# Side-chain replacements in an antibody Fv against an HPt domain

The target was a histidine-containing phosphotransfer (HPt) domain-containing protein from Bacillota: MGLIENVFFLDTEAGLAYCGDDEELYGEILEEYVEANHLEKLEKLFVEKNWPDYQINIHAVKSSSKTIGAFELYEHAMALERACKDSDTEYILLNHADVMEEYRHMVSNIKEALSED

The starting binder was an antibody Fv: VH: DVQLQESGPSLVKPSQTLSLTCSVTGDSKSIGKMSWIRKFPGNRLEYMGYVNSDGLTYYNPSLKSRISITRDTSKNQYYLDLNSVTTEDTATYYCANMRRQYWGQGTLVTVSA VL: DIVLTQSPATLSVTPGNSVSLSCRASQSVYKLLHWYQQKSHESPRLLIKAASTLESGIPSRFSGSGSGTDFTLSINSVETEDFGMYFCQQSSSFNLTFGGGTKLEIK

The predicted pose of the binder on its target:
Amino acid sequence: MGLIENVFFLDTEAGLAYCGDDEELYGEILEEYVEANHLEKLEKLFVEKNWPDYQINIHAVKSSSKTIGAFELYEHAMALERACKDSDTEYILLNHADVMEEYRHMVSNIKEALSED
Amino acid sequence: DVQLQESGPSLVKPSQTLSLTCSVTGDSKSIGKMSWIRKFPGNRLEYMGYVNSDGLTYYNPSLKSRISITRDTSKNQYYLDLNSVTTEDTATYYCANMRRQYWGQGTLVTVSA
Amino acid sequence: DIVLTQSPATLSVTPGNSVSLSCRASQSVYKLLHWYQQKSHESPRLLIKAASTLESGIPSRFSGSGSGTDFTLSINSVETEDFGMYFCQQSSSFNLTFGGGTKLEIK
């Protein structure tokens, strides 16, 4: 069972295109996605209401999610980033928890896929 | 070879909790993410949720207030609890690892007074 | 929820003829659309993954196409063993959803 088959929840065609169709590089980018996990920092920044630093970290989630082919999370992270830029704190307060749960599942499921044979 | 087998009662009364067990045999390693799917009369399929190897659970929003998916890694067993059932919960219930395409045979649970 | 609408609900075909089954998604699921077959008293069987990739062990008369919201499962020269239910399923969201199914039956 190859790595590509293990991440059936990602658009791997798009992710591989980013990597020049290099499967080994794609695997390394997935490992980096898991290691760079911004979840704990975003939760802290949310409690602190530190929207400038929140914007920086949610931007990283947005960009890295697009790179690996996690397009639904990319779109949700982009909406949170836009809310930061527009000072729409009500949107952030309403949607933060759901997007963080989605991100938690994404990281966890990629981690599982990377460790499976 | 890996095999999945659902077990539990075939008849449950309304307002009770439906409890099923998925047993995994033939796998010396954790099978990974385990999903529960049900098929209603009339052939409609509904994804119920999963538990993954980190113990993280995902639940279908329509069931979130009533569902619990758990596991016992020492027994290689996975559990489904569905609280406060009604006749609309009558279905064939499957456990599955969808990545590797291992499915249990399914178990019919009838909810009736 | 991402709604998958399958059509037709029932498709009657004479063995040897070819058919196409449609699945439309309420929003883009990219290429993360899969096709299952389910015969009476059996568990679902994966046929096509990621819109167009034939699962190992599935006959080459099955094929899939599409991306975004519109998807097609094609069966060239239907055989008697192909009769049963067919479901599309998306994995673009962790809230996986299935289509309502197409019943393929002998004409």

All structures and binding effects described here were computed, not measured. Heavy-chain residues carry the prefix H:, light-chain residues L:, and target residues no prefix. Numbering runs sequentially along each chain and follows no antibody scheme.

The site combined a loop, F8 to D11, with helical surfaces around E5 and N6, F71 to E75, and R104 to E112. The heavy chain's CDR-H2 loop lay along the last of these, while the light chain met F9, L10 and F71. Each candidate was compared with the baseline, the best design up to that point.

## H:L56->V

Per the model, H:L56->V probably lowered affinity sharply. The CDR-H2 leucine had rested against R104 and H105, and with valine no reliable binding arrangement emerged. Valine is shorter and branches closer to the backbone, so it may have lacked the necessary reach. The baseline stayed.

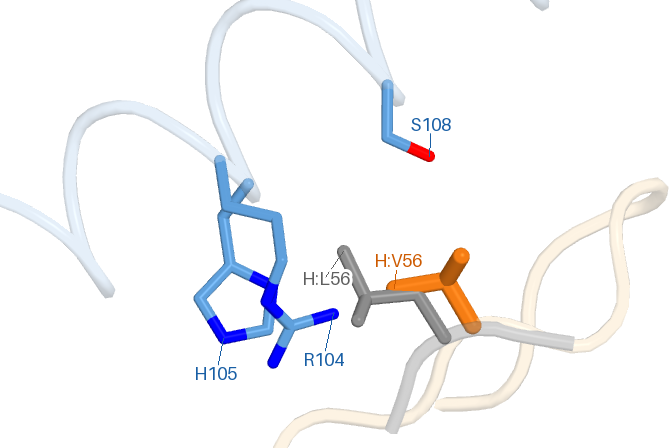
H:L56->V near R104, H105 and S108, with the old side chain gray, the new one orange and target residues blue. The close-ups each come from a single predicted structure, whose polar contacts are dashed; the discussion ignores those that don't recur across predictions.

## H:R100->K

The change H:R100->K left the predicted hold on the target neither tighter nor looser. In CDR-H3, arginine had lain against M1, whereas lysine only grazed E116. The charge was conserved, and the M1 contact seemed dispensable. Arginine was retained.

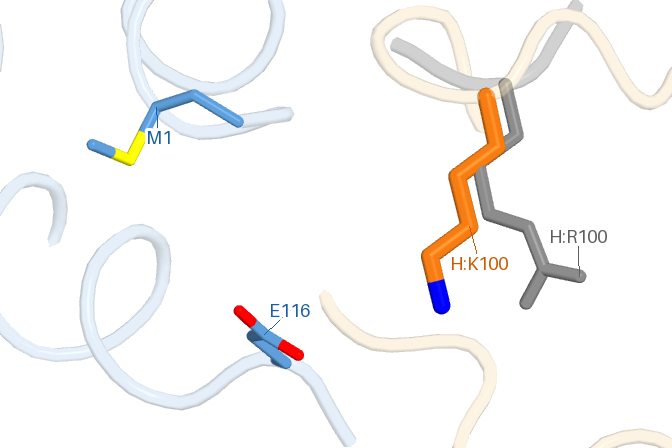
H:R100->K with target residues M1 and E116.

## L:S93->A

Scoring L:S93->A suggested poorer binding, and it was set aside. The CDR-L3 serine had only brushed E72. Alanine formed a backbone hydrogen bond to it, but neighbouring L:F94 lost contact with F9. Removing the hydroxyl may have shifted the loop at the expense of that aromatic packing.

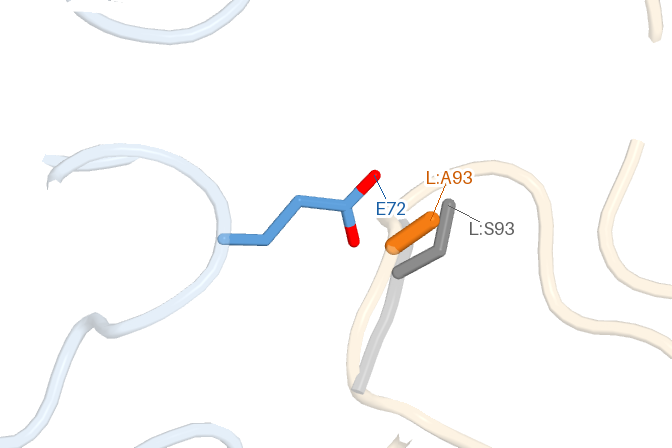
L:S93->A beside target E72.

## H:Y50->L and L:S91->D

Together, H:Y50->L and L:S91->D probably weakened binding greatly, according to the model. The CDR-H2 tyrosine had leaned on H105 and hydrogen-bonded to H105 and N109, while the CDR-L3 serine had skimmed F8 and F9. The candidate could not be placed reliably and was dropped. Losing the tyrosine or putting a charge beside phenylalanines could each have been costly, but this pairing could not separate them.

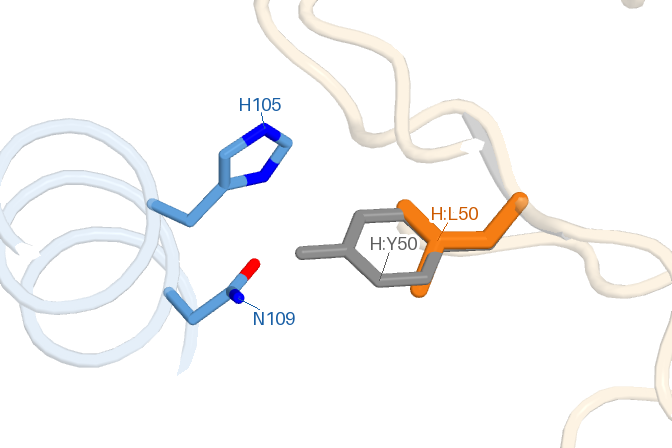
H:Y50->L near H105 and N109, with the variant laid onto the earlier design's pose.

## H:R99->A

With H:R99->A, the computed hold on the target grew tighter. The CDR-H3 arginine had packed against and hydrogen-bonded to N6, and formed a salt bridge with E116. Alanine gave these up and settled against F8. A nonpolar side chain plausibly suited that ring better, and exposed salt bridges often contribute little because water competes for both partners. This candidate became the baseline.

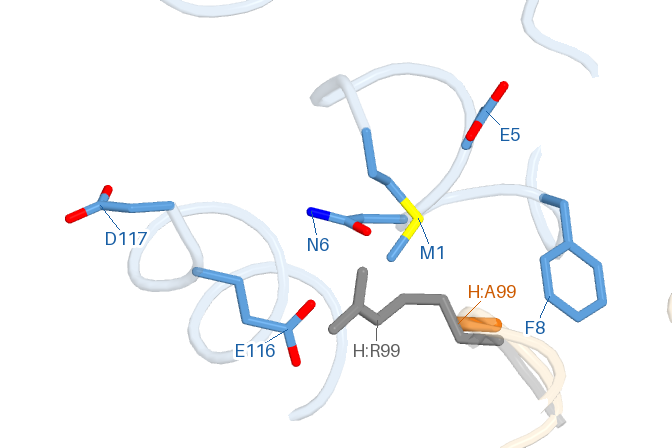
H:R99->A with surrounding target residues including N6, F8 and E116.

## H:S53->Y

Scoring H:S53->Y pointed to weaker binding. The CDR-H2 serine had sat against E112, hydrogen-bonding through both backbone and side chain. The Fv now adopted a different pose, with tyrosine touching F8, F9 and N109 and hydrogen-bonding to N109. The bulky ring may not have fitted beside E112 in the original arrangement. Serine stayed.

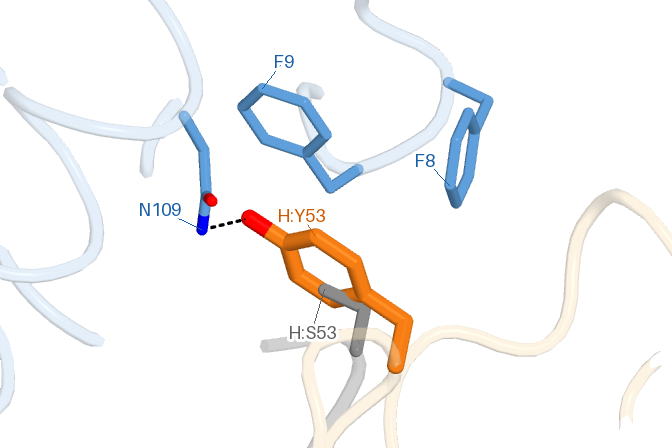
H:S53->Y near F8, F9 and N109, with the old binder laid onto the new pose.

## H:K33->M

Per the model, H:K33->M probably raised affinity. The CDR-H1 lysine had contributed a backbone hydrogen bond to E112. Methionine preserved it and added packing against F8 and N109, while H:M98 also reached F8. Similar in length to lysine but uncharged, methionine likely gave the ring a better nonpolar neighbour. It was carried forward.

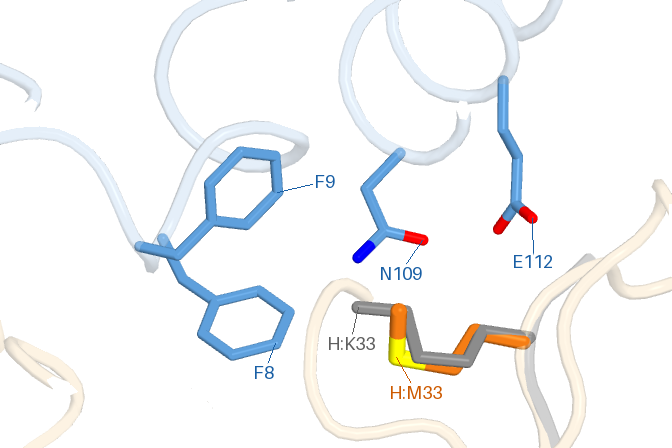
H:K33->M among F8, F9, N109 and E112.

## L:S91->T and L:S92->F

The CDR-L3 changes L:S91->T and L:S92->F tightened the predicted hold and entered the baseline. Threonine kept what serine had by then acquired: packing against F8 and a hydrogen bond to its backbone. At L:92, serine had hardly reached E72, whereas phenylalanine lay against F71 and E72.

Nearby, L:S93 gained a hydrogen bond to E72, and L:K31 shifted its packing from D11 to E13. Covering F71 was a plausible source of the gain, but neither replacement was tested alone.

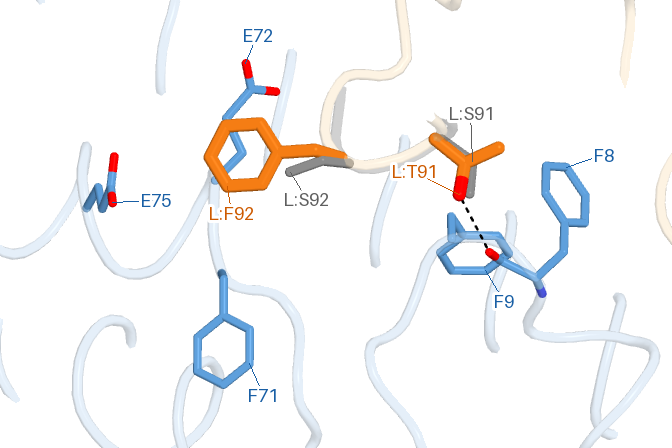
L:S91->T and L:S92->F with F8, F9, F71, E72 and E75.

## H:A99->M and L:F92->Y

Scoring H:A99->M with L:F92->Y suggested unchanged binding. Methionine kept alanine's contacts with N6 and F8 and extended to N109, E112 and A113. Tyrosine kept the packing against F71 and E72 and added a hydrogen bond to E75. The extra contacts brought no net benefit, although opposing effects could have cancelled. Methionine's fit hinted that arginine's earlier drawback at H:99 was more than length. Neither replacement was kept.

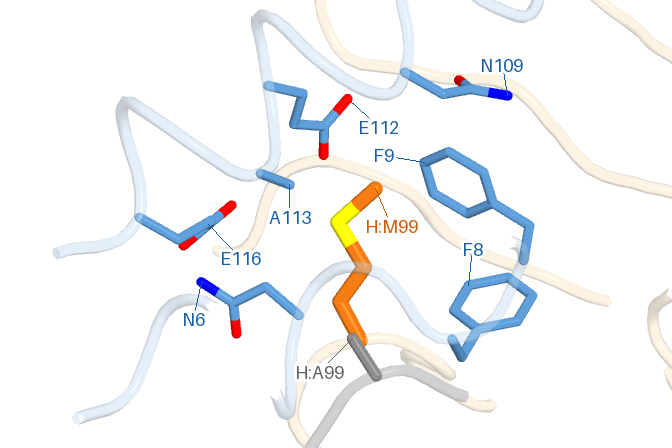
H:A99->M with target residues including N6, F8, N109, E112 and A113.

## H:R100->H

According to the model, H:R100->H probably did not alter affinity. In this baseline, arginine lay against E5 and formed a salt bridge with it, while histidine hydrogen-bonded to E5 and N6. Taken with the lysine result, this suggested a position open to several polar side chains. Arginine remained.

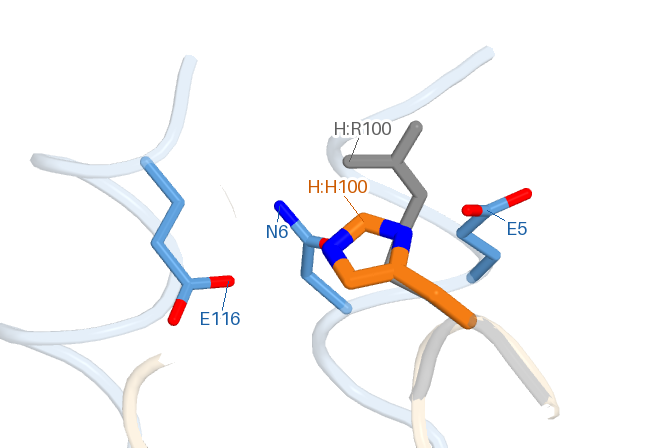
H:R100->H near E5, N6 and E116.

## H:Y58->W and L:Y30->F

The changes H:Y58->W and L:Y30->F made the computed hold neither tighter nor looser. In CDR-H2, both rings only brushed H105. In CDR-L1, phenylalanine kept tyrosine's contact with F71 but lost the packing and hydrogen bond to E75. That bond therefore looked expendable, at least in this pairing. The baseline was unchanged.

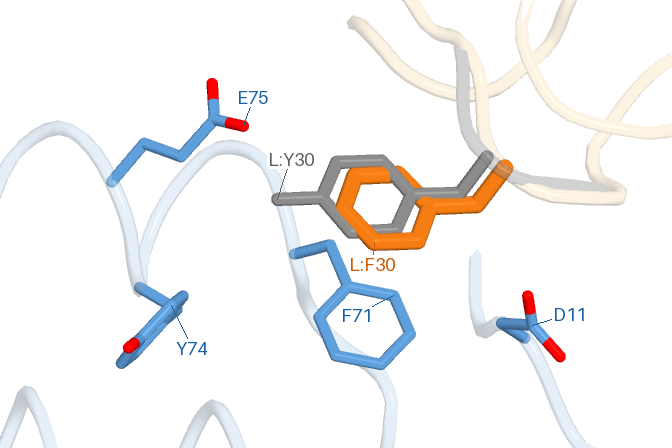
L:Y30->F with D11, F71, Y74 and E75.

## H:Y50->L

Scoring H:Y50->L by itself suggested much poorer binding. Leucine made no lasting target contact, forfeiting tyrosine's packing against H105 and its hydrogen bonds to H105 and N109. The losses spread along CDR-H2: H:D54 let go of S108 and K111, and H:L56 of R104. H:M33 gained contact with E112, evidently too little to compensate.

The tyrosine appeared to anchor the loop and was retained. Its removal could have accounted for the earlier result with L:S91->D, leaving the aspartate's own effect unknown.

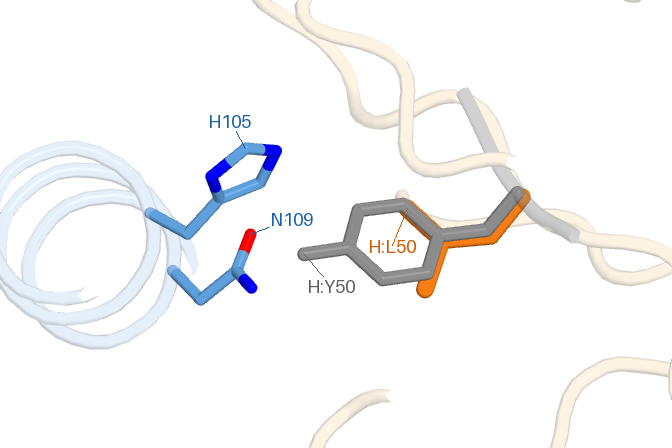
H:Y50->L beside H105 and N109.

## H:S30->R

Per the model, H:S30->R probably left affinity where it was. Neither side chain at this CDR-H1 position made a persistent target contact, so the added charge apparently found no partner. It was not adopted.

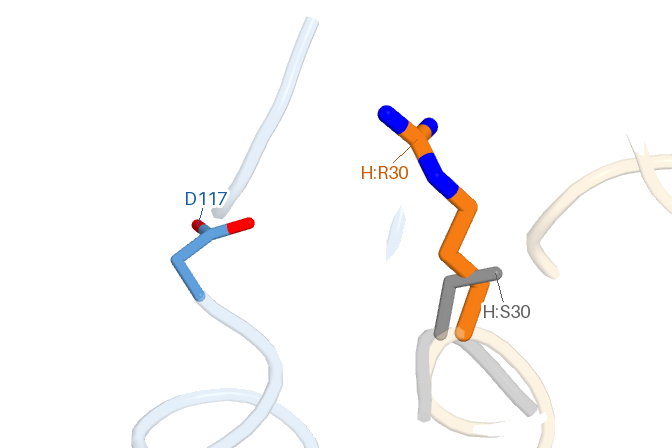
H:S30->R with target D117.

## H:T57->S

After H:T57->S, the predicted hold was much the same. Both residues only skimmed H105 from CDR-H2, so threonine's extra methyl group seemed to bury little. The baseline stood.

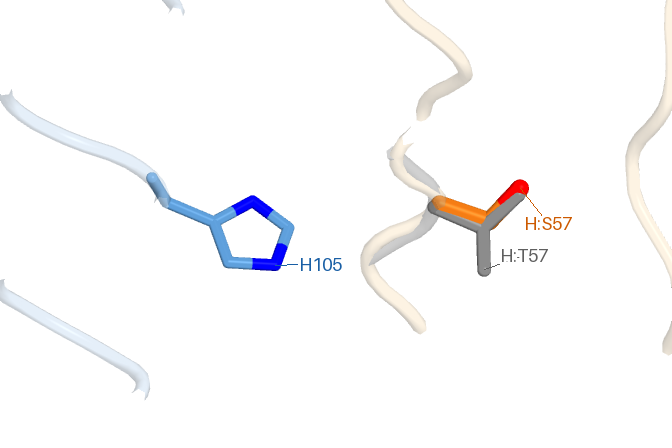
H:T57->S near target H105.

## L:S93->R

Scoring L:S93->R indicated weaker binding. Serine had hydrogen-bonded to E72, and arginine instead lay against it and formed a salt bridge. These contacts did not explain the decline. Since alanine had also fared worse, the position may have needed a side chain both small and polar. Serine was kept.

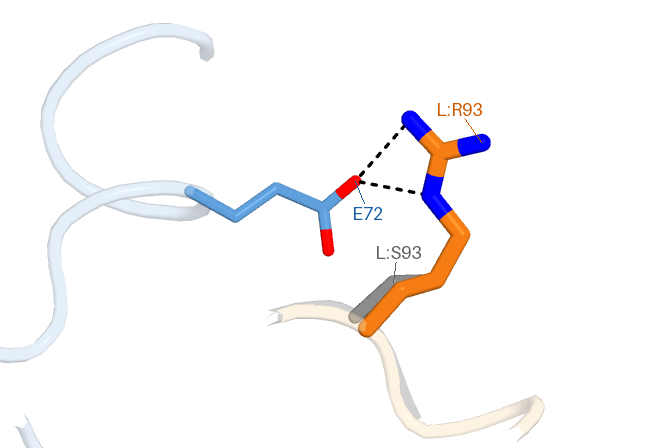
L:S93->R beside target E72.

## H:S53->K

In the model, H:S53->K probably made no difference to affinity. Lysine lost serine's side-chain hydrogen bond to E112 but kept the backbone bond and packing, and added a hydrogen bond to S115. Unlike tyrosine's rigid ring, a flexible chain could apparently be accommodated without leaving E112. The baseline kept serine.

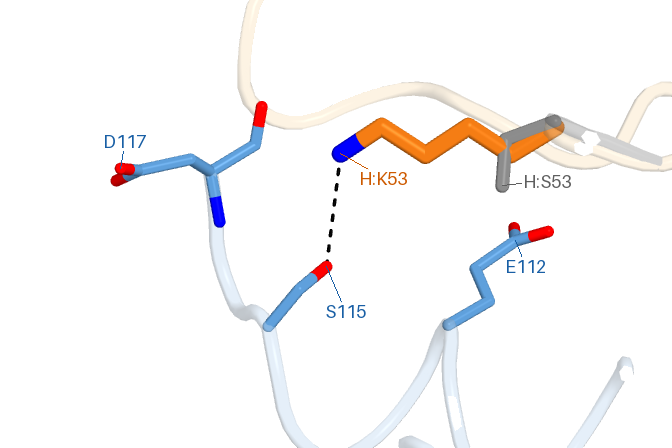
H:S53->K with E112, S115 and D117.

## H:G32->S and L:L32->F

The changes H:G32->S and L:L32->F loosened the computed hold. In CDR-H1, glycine had grazed E112, while serine pressed against it and hydrogen-bonded to E116. In CDR-L1, phenylalanine kept leucine's contacts with F9, L10 and D11 and also reached F71.

However, L:K31 lost its backbone hydrogen bond to D11 and its packing against E13, and L:S93 lost its bond to E72. Added bulk may have displaced these neighbours, though neither replacement could be singled out. Both were discarded.

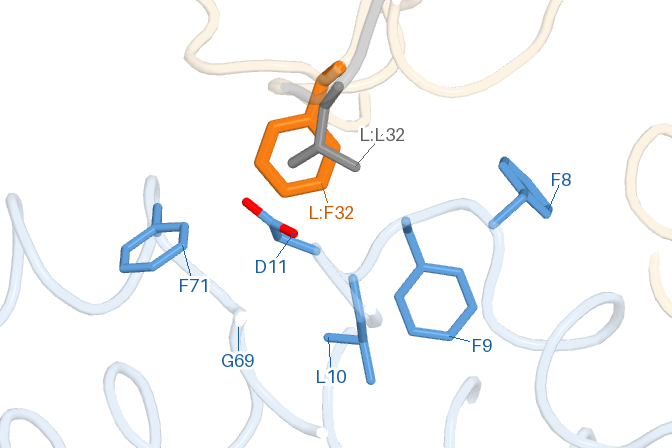
L:L32->F with target residues including F9, L10, D11 and F71.

## H:N52->Q and L:F92->H

Scoring H:N52->Q with L:F92->H suggested poorer binding. The CDR-H2 asparagine had hydrogen-bonded to S108 and N109, whereas glutamine touched both but bonded only to N109. H:S53 lost its backbone bond and packing with E112, and H:D54 its salt bridge with K111. Histidine still lay against F71 and E72.

The longer amide may have disturbed CDR-H2, or the more polar ring may have suited F71 less well. Neither was carried forward.

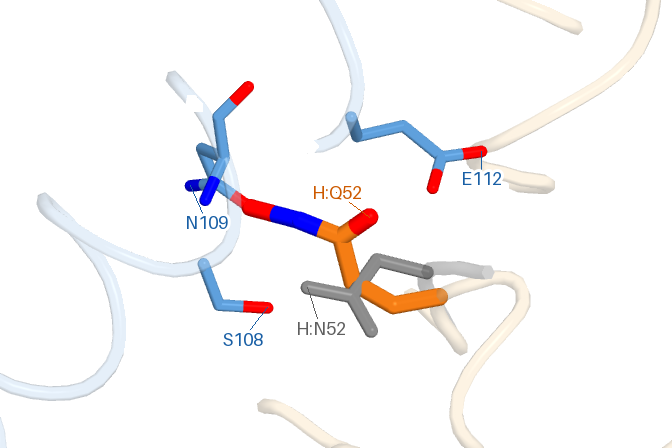
H:N52->Q with S108, N109 and E112.

## The resulting design

The best design carried H:K33->M, H:R99->A, L:S91->T and L:S92->F. It was predicted to bind far better than the starting Fv, with a confidently modelled interface.

Its sequence was: VH: DVQLQESGPSLVKPSQTLSLTCSVTGDSKSIGMMSWIRKFPGNRLEYMGYVNSDGLTYYNPSLKSRISITRDTSKNQYYLDLNSVTTEDTATYYCANMARQYWGQGTLVTVSA VL: DIVLTQSPATLSVTPGNSVSLSCRASQSVYKLLHWYQQKSHESPRLLIKAASTLESGIPSRFSGSGSGTDFTLSINSVETEDFGMYFCQQTFSFNLTFGGGTKLEIK

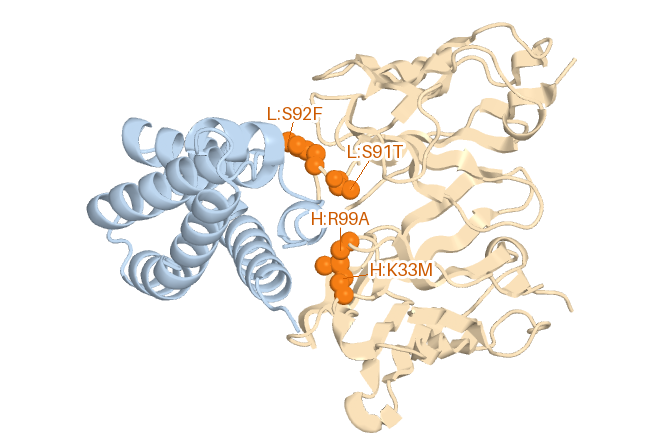
The whole final complex, with the target pale blue, the binder pale orange and side chains that differ from the start as orange spheres.

## What the predictions favored

Along the R104 to E112 helix, the predictions favored the original CDR-H2: an aromatic ring with a hydroxyl at H:50 for H105 and N109, and leucine's reach at H:56 for R104 and H105. H:N52, H:S53 and H:D54 supplied polar partners for S108, N109, K111 and E112.

Around F8, they favored uncharged, nonpolar side chains, with methionine at H:33 and alanine at H:99. On the light chain, the preferred combination placed L:T91 against F8, aromatic rings at L:30 and L:92 against F71, and a small hydroxyl at L:93 beside E72. L:L32 covered F9 to D11, and L:F94 bridged F9, H105 and M106. Conservative or polar replacements at H:30, H:57 and H:100 made little difference.

The predictions argued against shortening H:Y50 or H:L56, placing a bulky ring at H:53, and replacing L:S93 with alanine or arginine. Extra contacts or salt bridges were no guarantee of a computed gain, especially when neighbouring residues lost their own.